The target is a flavodoxin-like domain-containing protein: MKILVAYASKYGATQGIAERIGDVLRRRGLEADVVRCKDVDDATEYDAYVVGSAAYMFRWRKDARKFVRRNQDVLVSHPVWLFSSGPVGTDKLDAKGHDVLAGAEPKEFAEFEAAISPRGMQVFFGAFQLEKLRGVDRMAKWAPAEAMPVGDFRDWAAIEAWAGSIADELGAPAGRA

The starting design is a 63-residue minibinder with three helices: MTEREKLVKFLLDKAKEYKEKGNEEATDVALDMLSYLYIKYGEELGEFGDNVIKEVDEAVFND

The predicted pose of the binder on its target:
């Protein structure tokens, strides 16, 4: 069984999530290709799909939106999982006590649930690195009171558990410890 | 305007400026900062926040 893990990333954080998912699937005995959405040559060569994107202001990146829309025919007829990454910081709840990950759900999840009937959709925490601030120092320095958390907030245990559940659903052989 | 609304407006204006200049990295950083404010405080921004989302969609994500 061959799985495509297609992703669109803005800072490499989503690439790292996609690569970890691919690693978990491979450790479970599945063949997995981890490829940027814009670099996928032929999406019809796979038995199942994981598609993910970084999101901001409630939107996936363009390359991921285009990939799903262009390949709806093959995706609707195969097992598909979607993931999104974006939230930063350590708080799991917002100021009103609502789940931060639920509040970060991109608009594309509803569109694609209707269009391709994915088997699962998940939002993960992302990362925001100091190197990006060097490219835009004035903005970072201008907003100190509302400073965005800097760091890597990815929950690798949650990411690996989600990828394991995909492998379980696909009937993968018993994985290694 | 509240201080938070001023910051949101500033970041919106910067995202639009950098988008027009073709500076994808700076656009992405401005949008990331906006996203953080919306995830943490979006319900408190009310109609002002809703209007900014519409402007971002039109100016940055059009089509």
């Amino acid at each position: 069984m061959k799985i495509l893990v297609a992703y669109a990333s803005k800072y490499g954080a989503t690439q790292g999530i996609a690569e970890r998912i691919g690693d978990v699937l491979r450790r479970r005995g599945l063949e997995a290709d981890v490829v940027r959405c814009k670099d996928v040559d032929d999406a019809t060569e796979y038995d199942a799909y994981v598609v993910g994107s970084a999101a901001y202001m409630f939107r996936w990146r363009k390359d991921a939106r285009k990939f799903v829309r262009r390949n709806q025919d093959v995706l609707v007829s195969h097992p598909v999982w979607l993931f999104s990454s974006g939230p930063v910081g350590t708080d799991k709840l917002d100021a009103k006590g609502h789940d931060v990950l639920a509040g970060a759900e991109p608009k594309e999840f509803a569109e694609f649930e209707a269009a391709i009937s994915p088997r699962g959709m998940q939002v993960f925490f992302g990362a925001f690195q100091l190197e990006k601030l060097r490219g835009v120092d004035r903005m970072a320095k201008w907003a100190p009171a509302e400073a965005m958390p800097v760091g890597d907030f990815r929950d690798w245990a949650a990411i690996e558990a989600w990828a394991g559940s995909i492998a379980d659903e696909l009937g993968a052989p018993a994985g290694r410890a | 305007m509240t201080e938070r609304e001023k910051l949101v407006k500033f970041l919106l204006d910067k995202a639009k400026e950098y988008k027009e200049k073709g500076n994808e990295e700076a656009t992405d950083v401005a949008l990331d900062m906006l996203s953080y404010l919306y995830i943490k405080y979006g319900e408190e921004l009310g109609e002002f926040g809703d209007n900014v989302i519409k402007e971002v969609d039109e100016a940055v994500f059009n089509d």

The binder's second helix lies across a largely hydrophobic site that includes target Tyr11, Tyr56, Met57, Phe58, Phe128 and Met148. Its first helix meets target Met139 and Trp142, while its third reaches the positively charged target residues Arg59 and Lys107. All structures and binding effects here are calculated, and only experiments could confirm them. Each candidate is compared with the parent sequence, meaning the best design so far.

## Candidate 1: Met33

Binder Met33, in helix 2, rests against target Met139 and Ala140. What does isoleucine in place of Met33 do?

Prediction: Computed binding holds steady, and the parent sequence stays. Isoleucine meets target Ala143 and Met148 instead, so one hydrophobic fit seems to substitute for another.

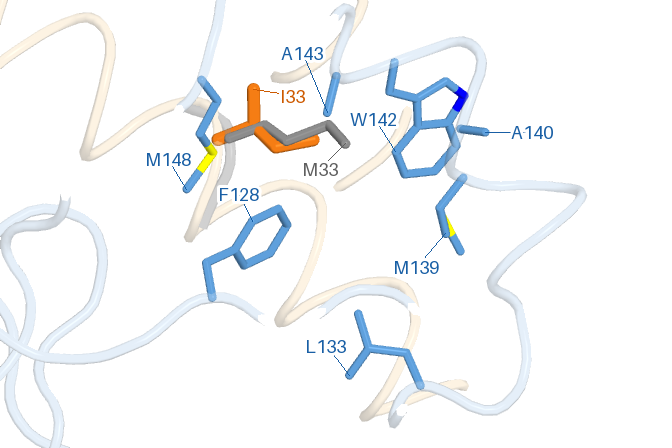
Isoleucine (orange) in place of binder Met33 (gray), with target residues in blue, including Met139, Ala140, Ala143 and Met148. In every panel, a dashed line is a polar contact in that particular model; some don't hold up in repeat predictions, and the text doesn't count them.

## Candidate 2: Tyr36 and Glu43

In helix 2, binder Tyr36 contacts target Val88, Met148 and Pro149, while Glu43 touches target Lys96 and hydrogen-bonds to His98. What follows from methionine in place of Tyr36 and tyrosine in place of Glu43?

Prediction: The pair is predicted to be tolerated but is not kept. Methionine lies against target Pro87, Val88 and Met148, plausibly standing in for the ring. The new tyrosine retains target Lys96 but lacks the hydrogen bond.

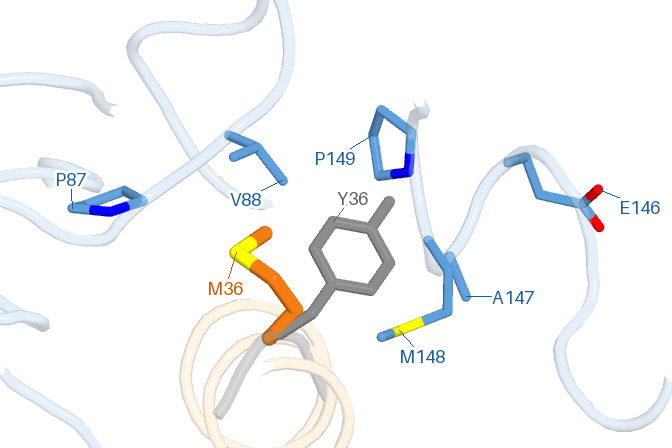
Methionine in place of binder Tyr36, near target Pro87, Val88, Met148 and Pro149.

## Candidate 3: Leu34

Binder Leu34, in helix 2, sits against target Met57. How does phenylalanine in place of Leu34 fare?

Prediction: This candidate is predicted to bind worse and is dropped. Its placement on the target is too uncertain to describe contacts, so crowding by the larger ring is only a guess.

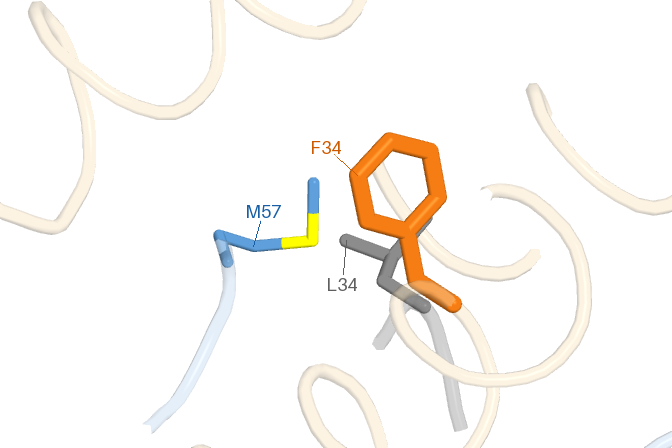
Phenylalanine in place of binder Leu34, with target Met57.

## Candidate 4: Ile53

From helix 3, binder Ile53 only grazes target Met57, Phe58 and Lys107. Does valine in place of Ile53 matter?

Prediction: The modelled interface is about as good as before, and isoleucine stays. Valine brushes the same residues, suggesting that the missing carbon contributes little.

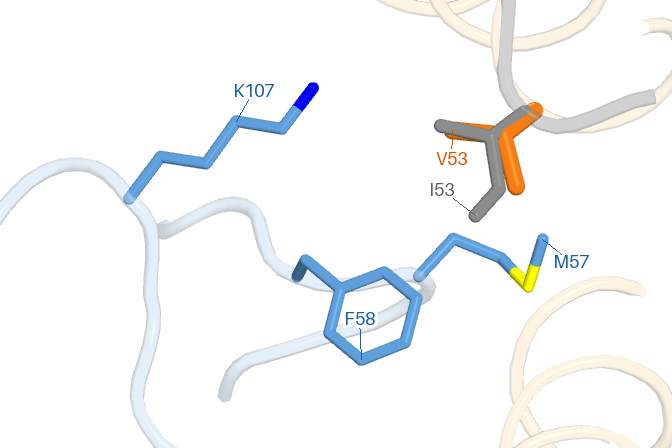
Valine in place of binder Ile53, near target Met57, Phe58 and Lys107.

## Candidate 5: Phe61

Binder Phe61, late in helix 3, leans on target Tyr56 and Arg59. What happens with methionine in place of Phe61?

Prediction: Computed binding hardly moves, so the edit is set aside. Methionine reaches the same partners, which implies that an aromatic ring is optional here.

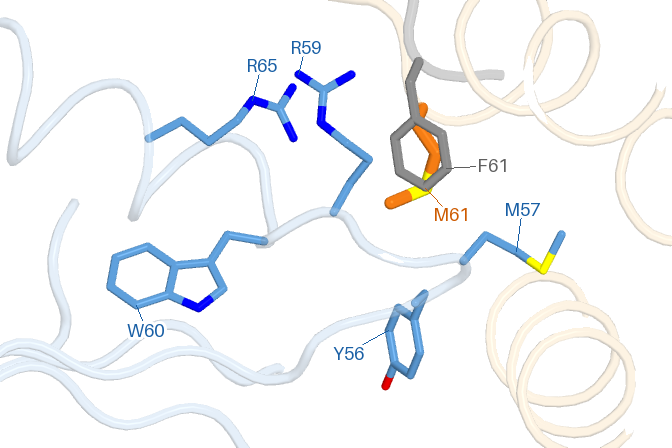
Methionine in place of binder Phe61, near target Tyr56 and Arg59.

## Candidate 6: Val29

Binder Val29, in helix 2, nestles among target Tyr11, Phe128 and Val136, and its backbone hydrogen-bonds to that tyrosine. What is the effect of isoleucine in place of Val29?

Prediction: The edit is predicted to be tolerated, without displacing the parent sequence. Isoleucine keeps target Phe128 and Val136, gains Leu133 and loses Tyr11, in what looks like an even trade.

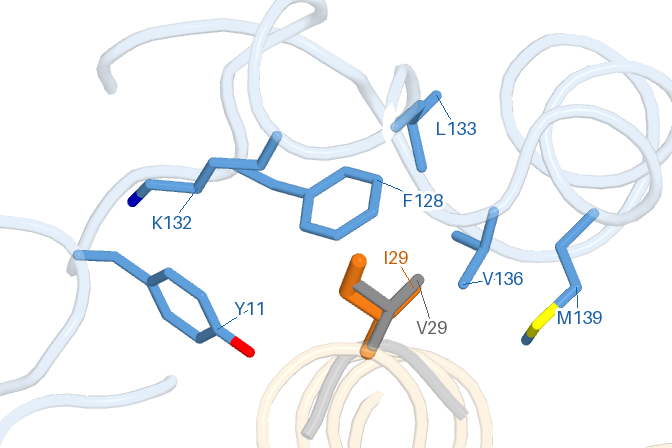
Isoleucine in place of binder Val29, near target Tyr11, Phe128, Leu133 and Val136.

## Candidate 7: Tyr18 and Tyr36

Binder Tyr18, in helix 1, touches target Met139, and binder Tyr36 covers target Val88, Met148 and Pro149. What comes of leucine in place of Tyr18 with phenylalanine in place of Tyr36?

Prediction: There is no clear change in computed binding, and neither edit is kept. Leucine meets target Trp142, while phenylalanine contacts target Ala147, Met148 and Pro149. The hydroxyl of binder Tyr36 appears dispensable, at least in this pairing.

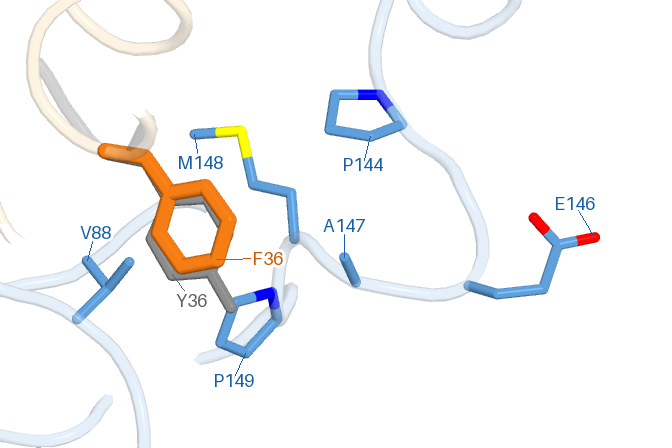
Phenylalanine in place of binder Tyr36, near target Val88, Ala147, Met148 and Pro149.

## Candidate 8: Lys40 and Phe61

Binder Lys40, in helix 2, forms a salt bridge with target Asp91, and binder Phe61 rests on target Tyr56 and Arg59. How do arginine in place of Lys40 and tryptophan in place of Phe61 compare?

Prediction: The candidate is predicted to bind about equally well, so the parent sequence stands. Tryptophan keeps the old ring's partners. Arginine loses the salt bridge and merely skims target Asp94 and Ala95, hinting that the bridge is worth little.

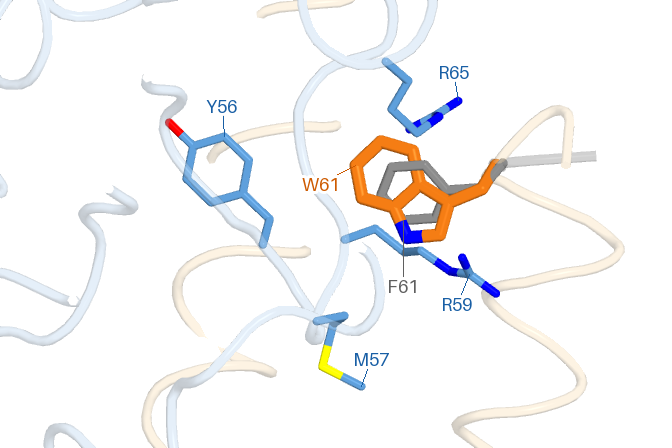
Tryptophan in place of binder Phe61, near target Tyr56 and Arg59.

## Candidate 9: Leu7 and Asp28

Binder Leu7, in helix 1, touches target Trp142. Binder Asp28, in helix 2, contacts and hydrogen-bonds to target Tyr56, forms a salt bridge with Arg61 and bonds through its backbone to Tyr11. What results from valine in place of Leu7 and leucine in place of Asp28?

Prediction: Computed binding goes up sharply, and this becomes the parent sequence. Valine still touches target Trp142. Leucine gives up the polar bonds and lies against target Lys10 and Tyr56, while the backbone of binder Glu25 now bonds to target Tyr11.

Burying a carboxylate means stripping away its water, a cost that polar bonds may not repay. Leucine probably suits the tyrosine ring and lysine's hydrocarbon stem better, though the contributions of the two edits cannot be separated.

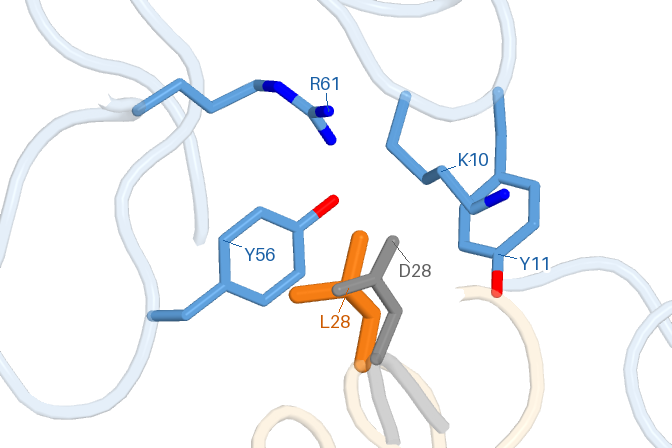
Leucine in place of binder Asp28, near target Lys10, Tyr11, Tyr56 and Arg61.

## Candidate 10: Asp57

Binder Asp57, in helix 3, makes salt bridges with target Arg59 and Lys107. What does reversing the charge do, with arginine in place of Asp57?

Prediction: The reversal is predicted to be tolerated, though aspartate stays. The bridges vanish, and arginine has only glancing contact with target Arg59. These ion pairs may be exposed enough for water to screen them.

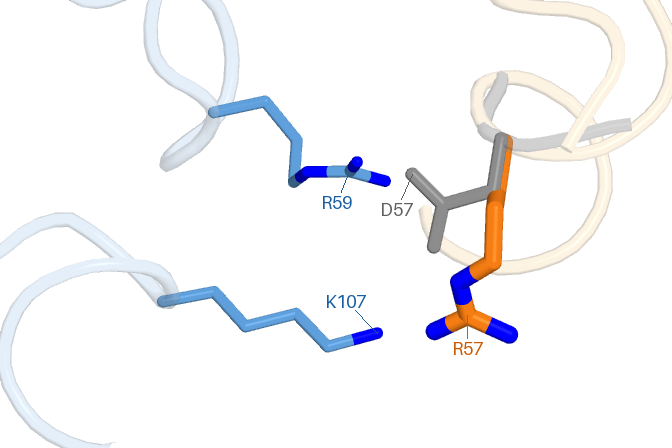
Arginine in place of binder Asp57, near target Arg59 and Lys107.

## Candidate 11: Phe10

In the current parent sequence, Phe10 of helix 1 lies against target Arg138 and Met139. How does leucine in place of Phe10 perform?

Prediction: Computed binding stays level, and the edit is not adopted. Leucine scarcely reaches target Met139, so the ring's contacts seem to carry little of the interface.

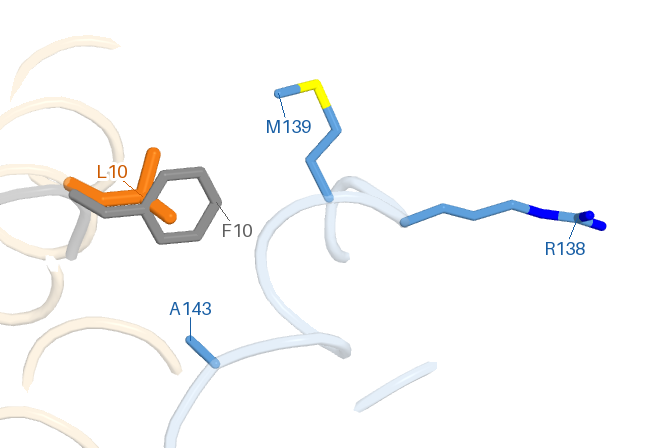
Leucine in place of binder Phe10, near target Arg138, Met139 and Ala143.

## Candidate 12: Val56

Binder Val56, in helix 3, contacts target Met57. What changes with leucine in place of Val56?

Prediction: The modelled interface neither improves nor deteriorates, and valine remains. Leucine also contacts target Met57, which gains binder Phe61 as a neighbor and loses binder Leu31. The packing appears simply to be redistributed.

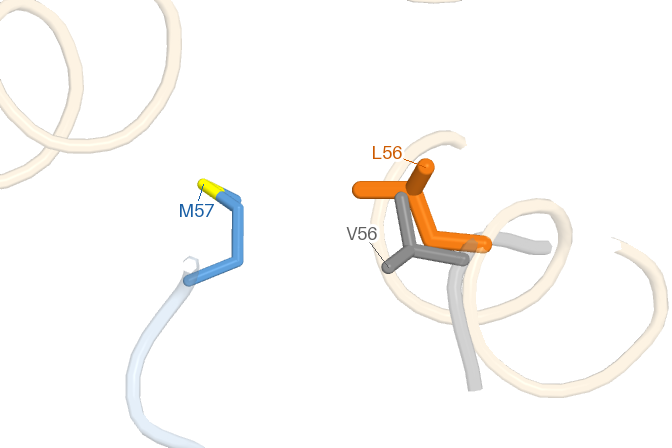
Leucine in place of binder Val56, beside target Met57.

## Candidate 13: Leu28 and Lys40

Binder Leu28 lies against target Lys10 and Tyr56. Binder Lys40 pairs with target Asp91 and shares a backbone hydrogen bond with target Ala95. What happens with alanine in place of Leu28 and glutamine in place of Lys40?

Prediction: Computed binding goes down steeply, and both edits are discarded. Alanine keeps target Tyr56 but loses Lys10, and glutamine only brushes target Asp94, Ala95 and Val100. The salt bridge from binder Glu24 to target Arg61 also disappears, as does the bond from binder Glu25 to target Tyr11. Lost bulk at position 28 is a plausible cause, but glutamine may share the blame.

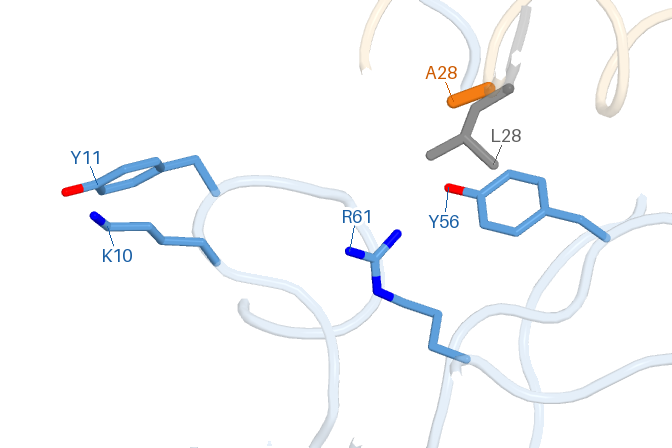
Alanine in place of binder Leu28, near target Lys10, Tyr11, Tyr56 and Arg61.

## Candidate 14: Ala30

Binder Ala30, in helix 2, touches target Met139. What does valine in place of Ala30 bring?

Prediction: Predicted binding is much the same, leaving the parent sequence unchanged. Valine finds no consistent partner on the target, which suggests that alanine's contact is a minor one.

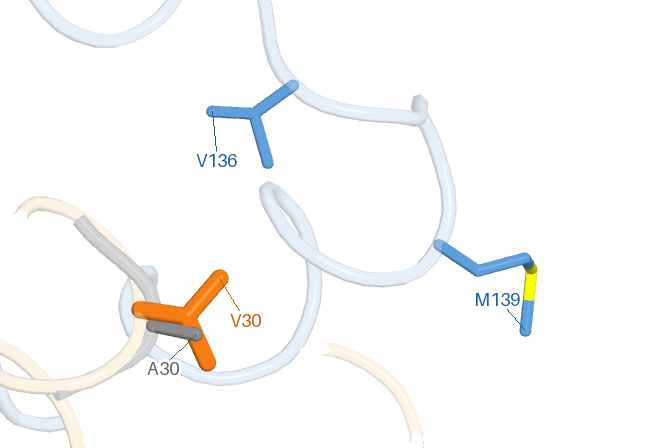
Valine in place of binder Ala30, with target Val136 and Met139.

## Candidate 15: Tyr36

Binder Tyr36 now rests on target Met148 and Pro149. How does the design respond to leucine in place of Tyr36?

Prediction: The edit is predicted to be damaging, so tyrosine stays. Leucine touches target Val88 and Met148 but misses Pro149. Nearby, binder Ile39 loses target Phe58 and Val100, and binder Lys40 loses its backbone bond to target Ala95.

Methionine also lacks a ring and misses the proline, yet is tolerated in candidate 2. Leucine's shorter, branched shape may therefore be the difficulty, although that earlier candidate differs at other positions too.

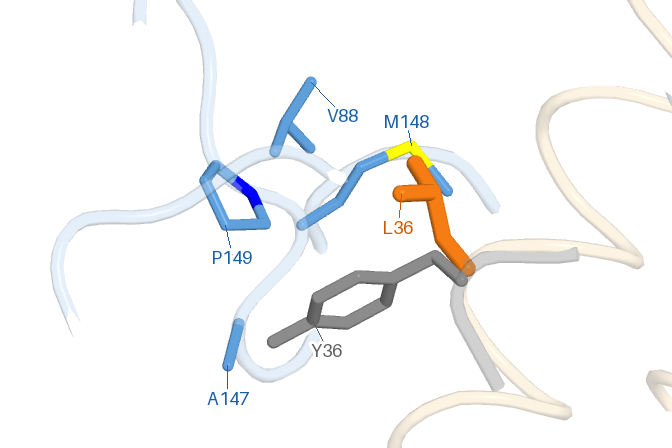
Leucine in place of binder Tyr36, near target Val88, Met148 and Pro149.

## Candidate 16: Glu43

Binder Glu43 hydrogen-bonds to target His98 but sits near the like charge of target Asp94. What does tyrosine in place of Glu43 do alone?

Prediction: Computed binding is essentially unchanged, and the edit is left behind. Tyrosine lies along target Lys96. Relief from repulsion may offset the lost hydrogen bond.

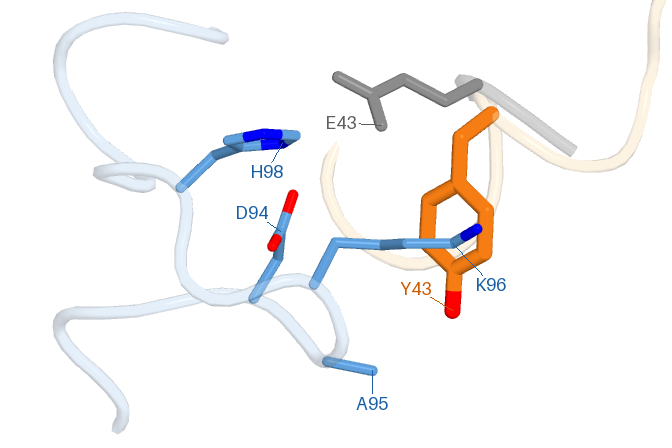
Tyrosine in place of binder Glu43, near target Asp94, Lys96 and His98.

## Candidate 17: Lys40

Binder Lys40 still has its salt bridge to target Asp91 and its backbone bond to target Ala95. What follows from methionine in place of Lys40?

Prediction: The modelled interface improves, and methionine joins the parent sequence. It keeps the backbone bond and settles against target Asp94, with no salt bridge. Elsewhere, target Met139 loses binder Lys14, Tyr18 and Val29. Since arginine and glutamine at position 40 only skim the target's loop, a flexible nonpolar side chain probably fits it more closely than a polar one.

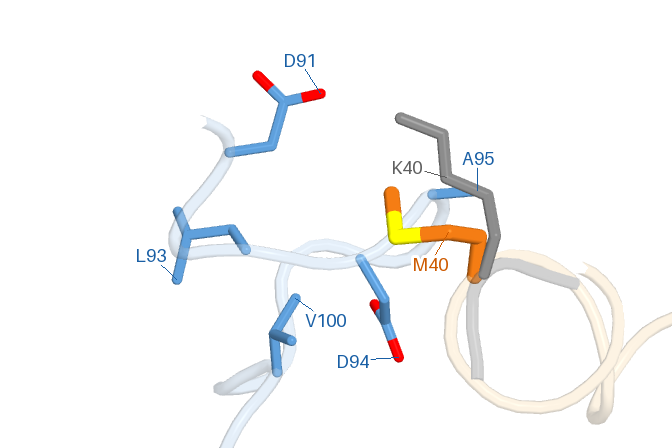
Methionine in place of binder Lys40, near target Asp91, Asp94, Ala95 and Val100.

## Candidate 18: Lys14 and Glu43

Binder Lys14, in helix 1, touches target Trp142. Binder Glu43, close to target Asp94, contacts target Lys96 and hydrogen-bonds to His98. What about phenylalanine in place of Lys14 with glutamine in place of Glu43?

Prediction: Together they are predicted to be tolerated, and neither is carried forward. Phenylalanine meets target Val136, Arg138 and Met139, while glutamine keeps glutamate's partners without the repulsion. These seemingly favorable contacts do not explain the flat result.

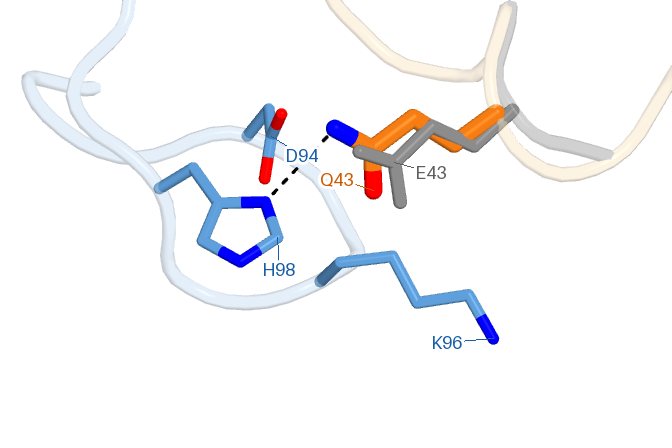
Glutamine in place of binder Glu43, near target Asp94, Lys96 and His98.

## Candidate 19: Tyr38

Binder Tyr38, in helix 2, lies against target Met57 and Phe58. What is the effect of serine in place of Tyr38?

Prediction: The edit is predicted to be advantageous and is kept. Serine touches only target Phe58, but binder Tyr18 and Ala30 now reach target Met139, and binder Asp32 reaches target Met148. Binder Glu44 loses target Lys96. Removing the ring may let the helix seat more comfortably, though serine's own contacts do not account for the gain.

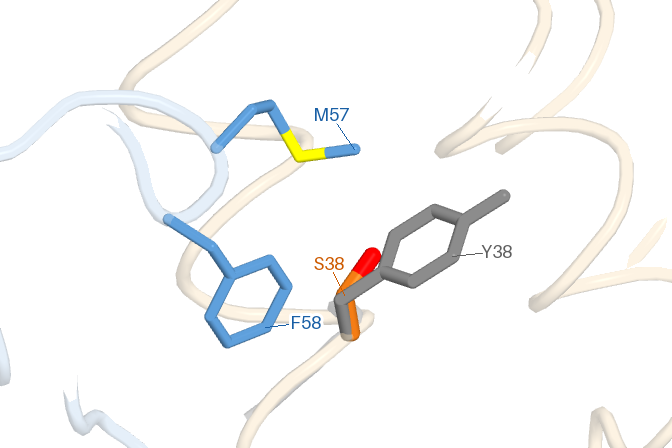
Serine in place of binder Tyr38, near target Met57 and Phe58.

## What the target favors

The best design is candidate 19, which is predicted to bind far better than the start. It carries valine in place of Leu7, leucine in place of Asp28, serine in place of Tyr38 and methionine in place of Lys40.

Its sequence is: MTEREKVVKFLLDKAKEYKEKGNEEATLVALDMLSYLSIMYGEELGEFGDNVIKEVDEAVFND

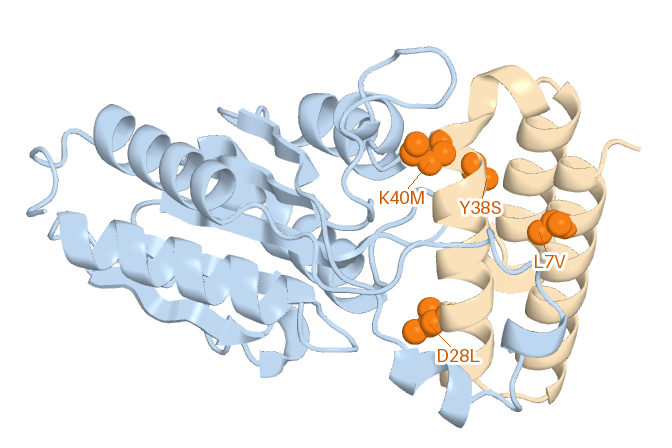
The final complex, with the target pale blue, the binder pale orange and side chains that differ from the start as orange spheres.

In this confidently modelled complex, helix 2 carries most of the interface. Binder Leu28, Leu31 and Leu34 cover the region around target Tyr56 and Met57, and binder Ser35 hydrogen-bonds to that methionine's backbone. Binder Val29 meets target Phe128 and Val136, binder Tyr36 meets target Met148 and Pro149, and binder Ile39 meets target Phe58 and Pro87.

The predictions favor nonpolar side chains of well-matched size along this helix: flexible methionine at 40 and probably leucine at 28, where the evidence comes only from paired edits. They prefer small serine to tyrosine at 38. Position 36 suits tyrosine and, in combination with other edits, accepts phenylalanine or methionine. The edits tried at 43 and in helix 3 make little difference, and the salt bridges from binder positions 40 and 57 appear dispensable. The predictions argue against phenylalanine at 34, leucine at 36, and alanine at 28 combined with glutamine at 40.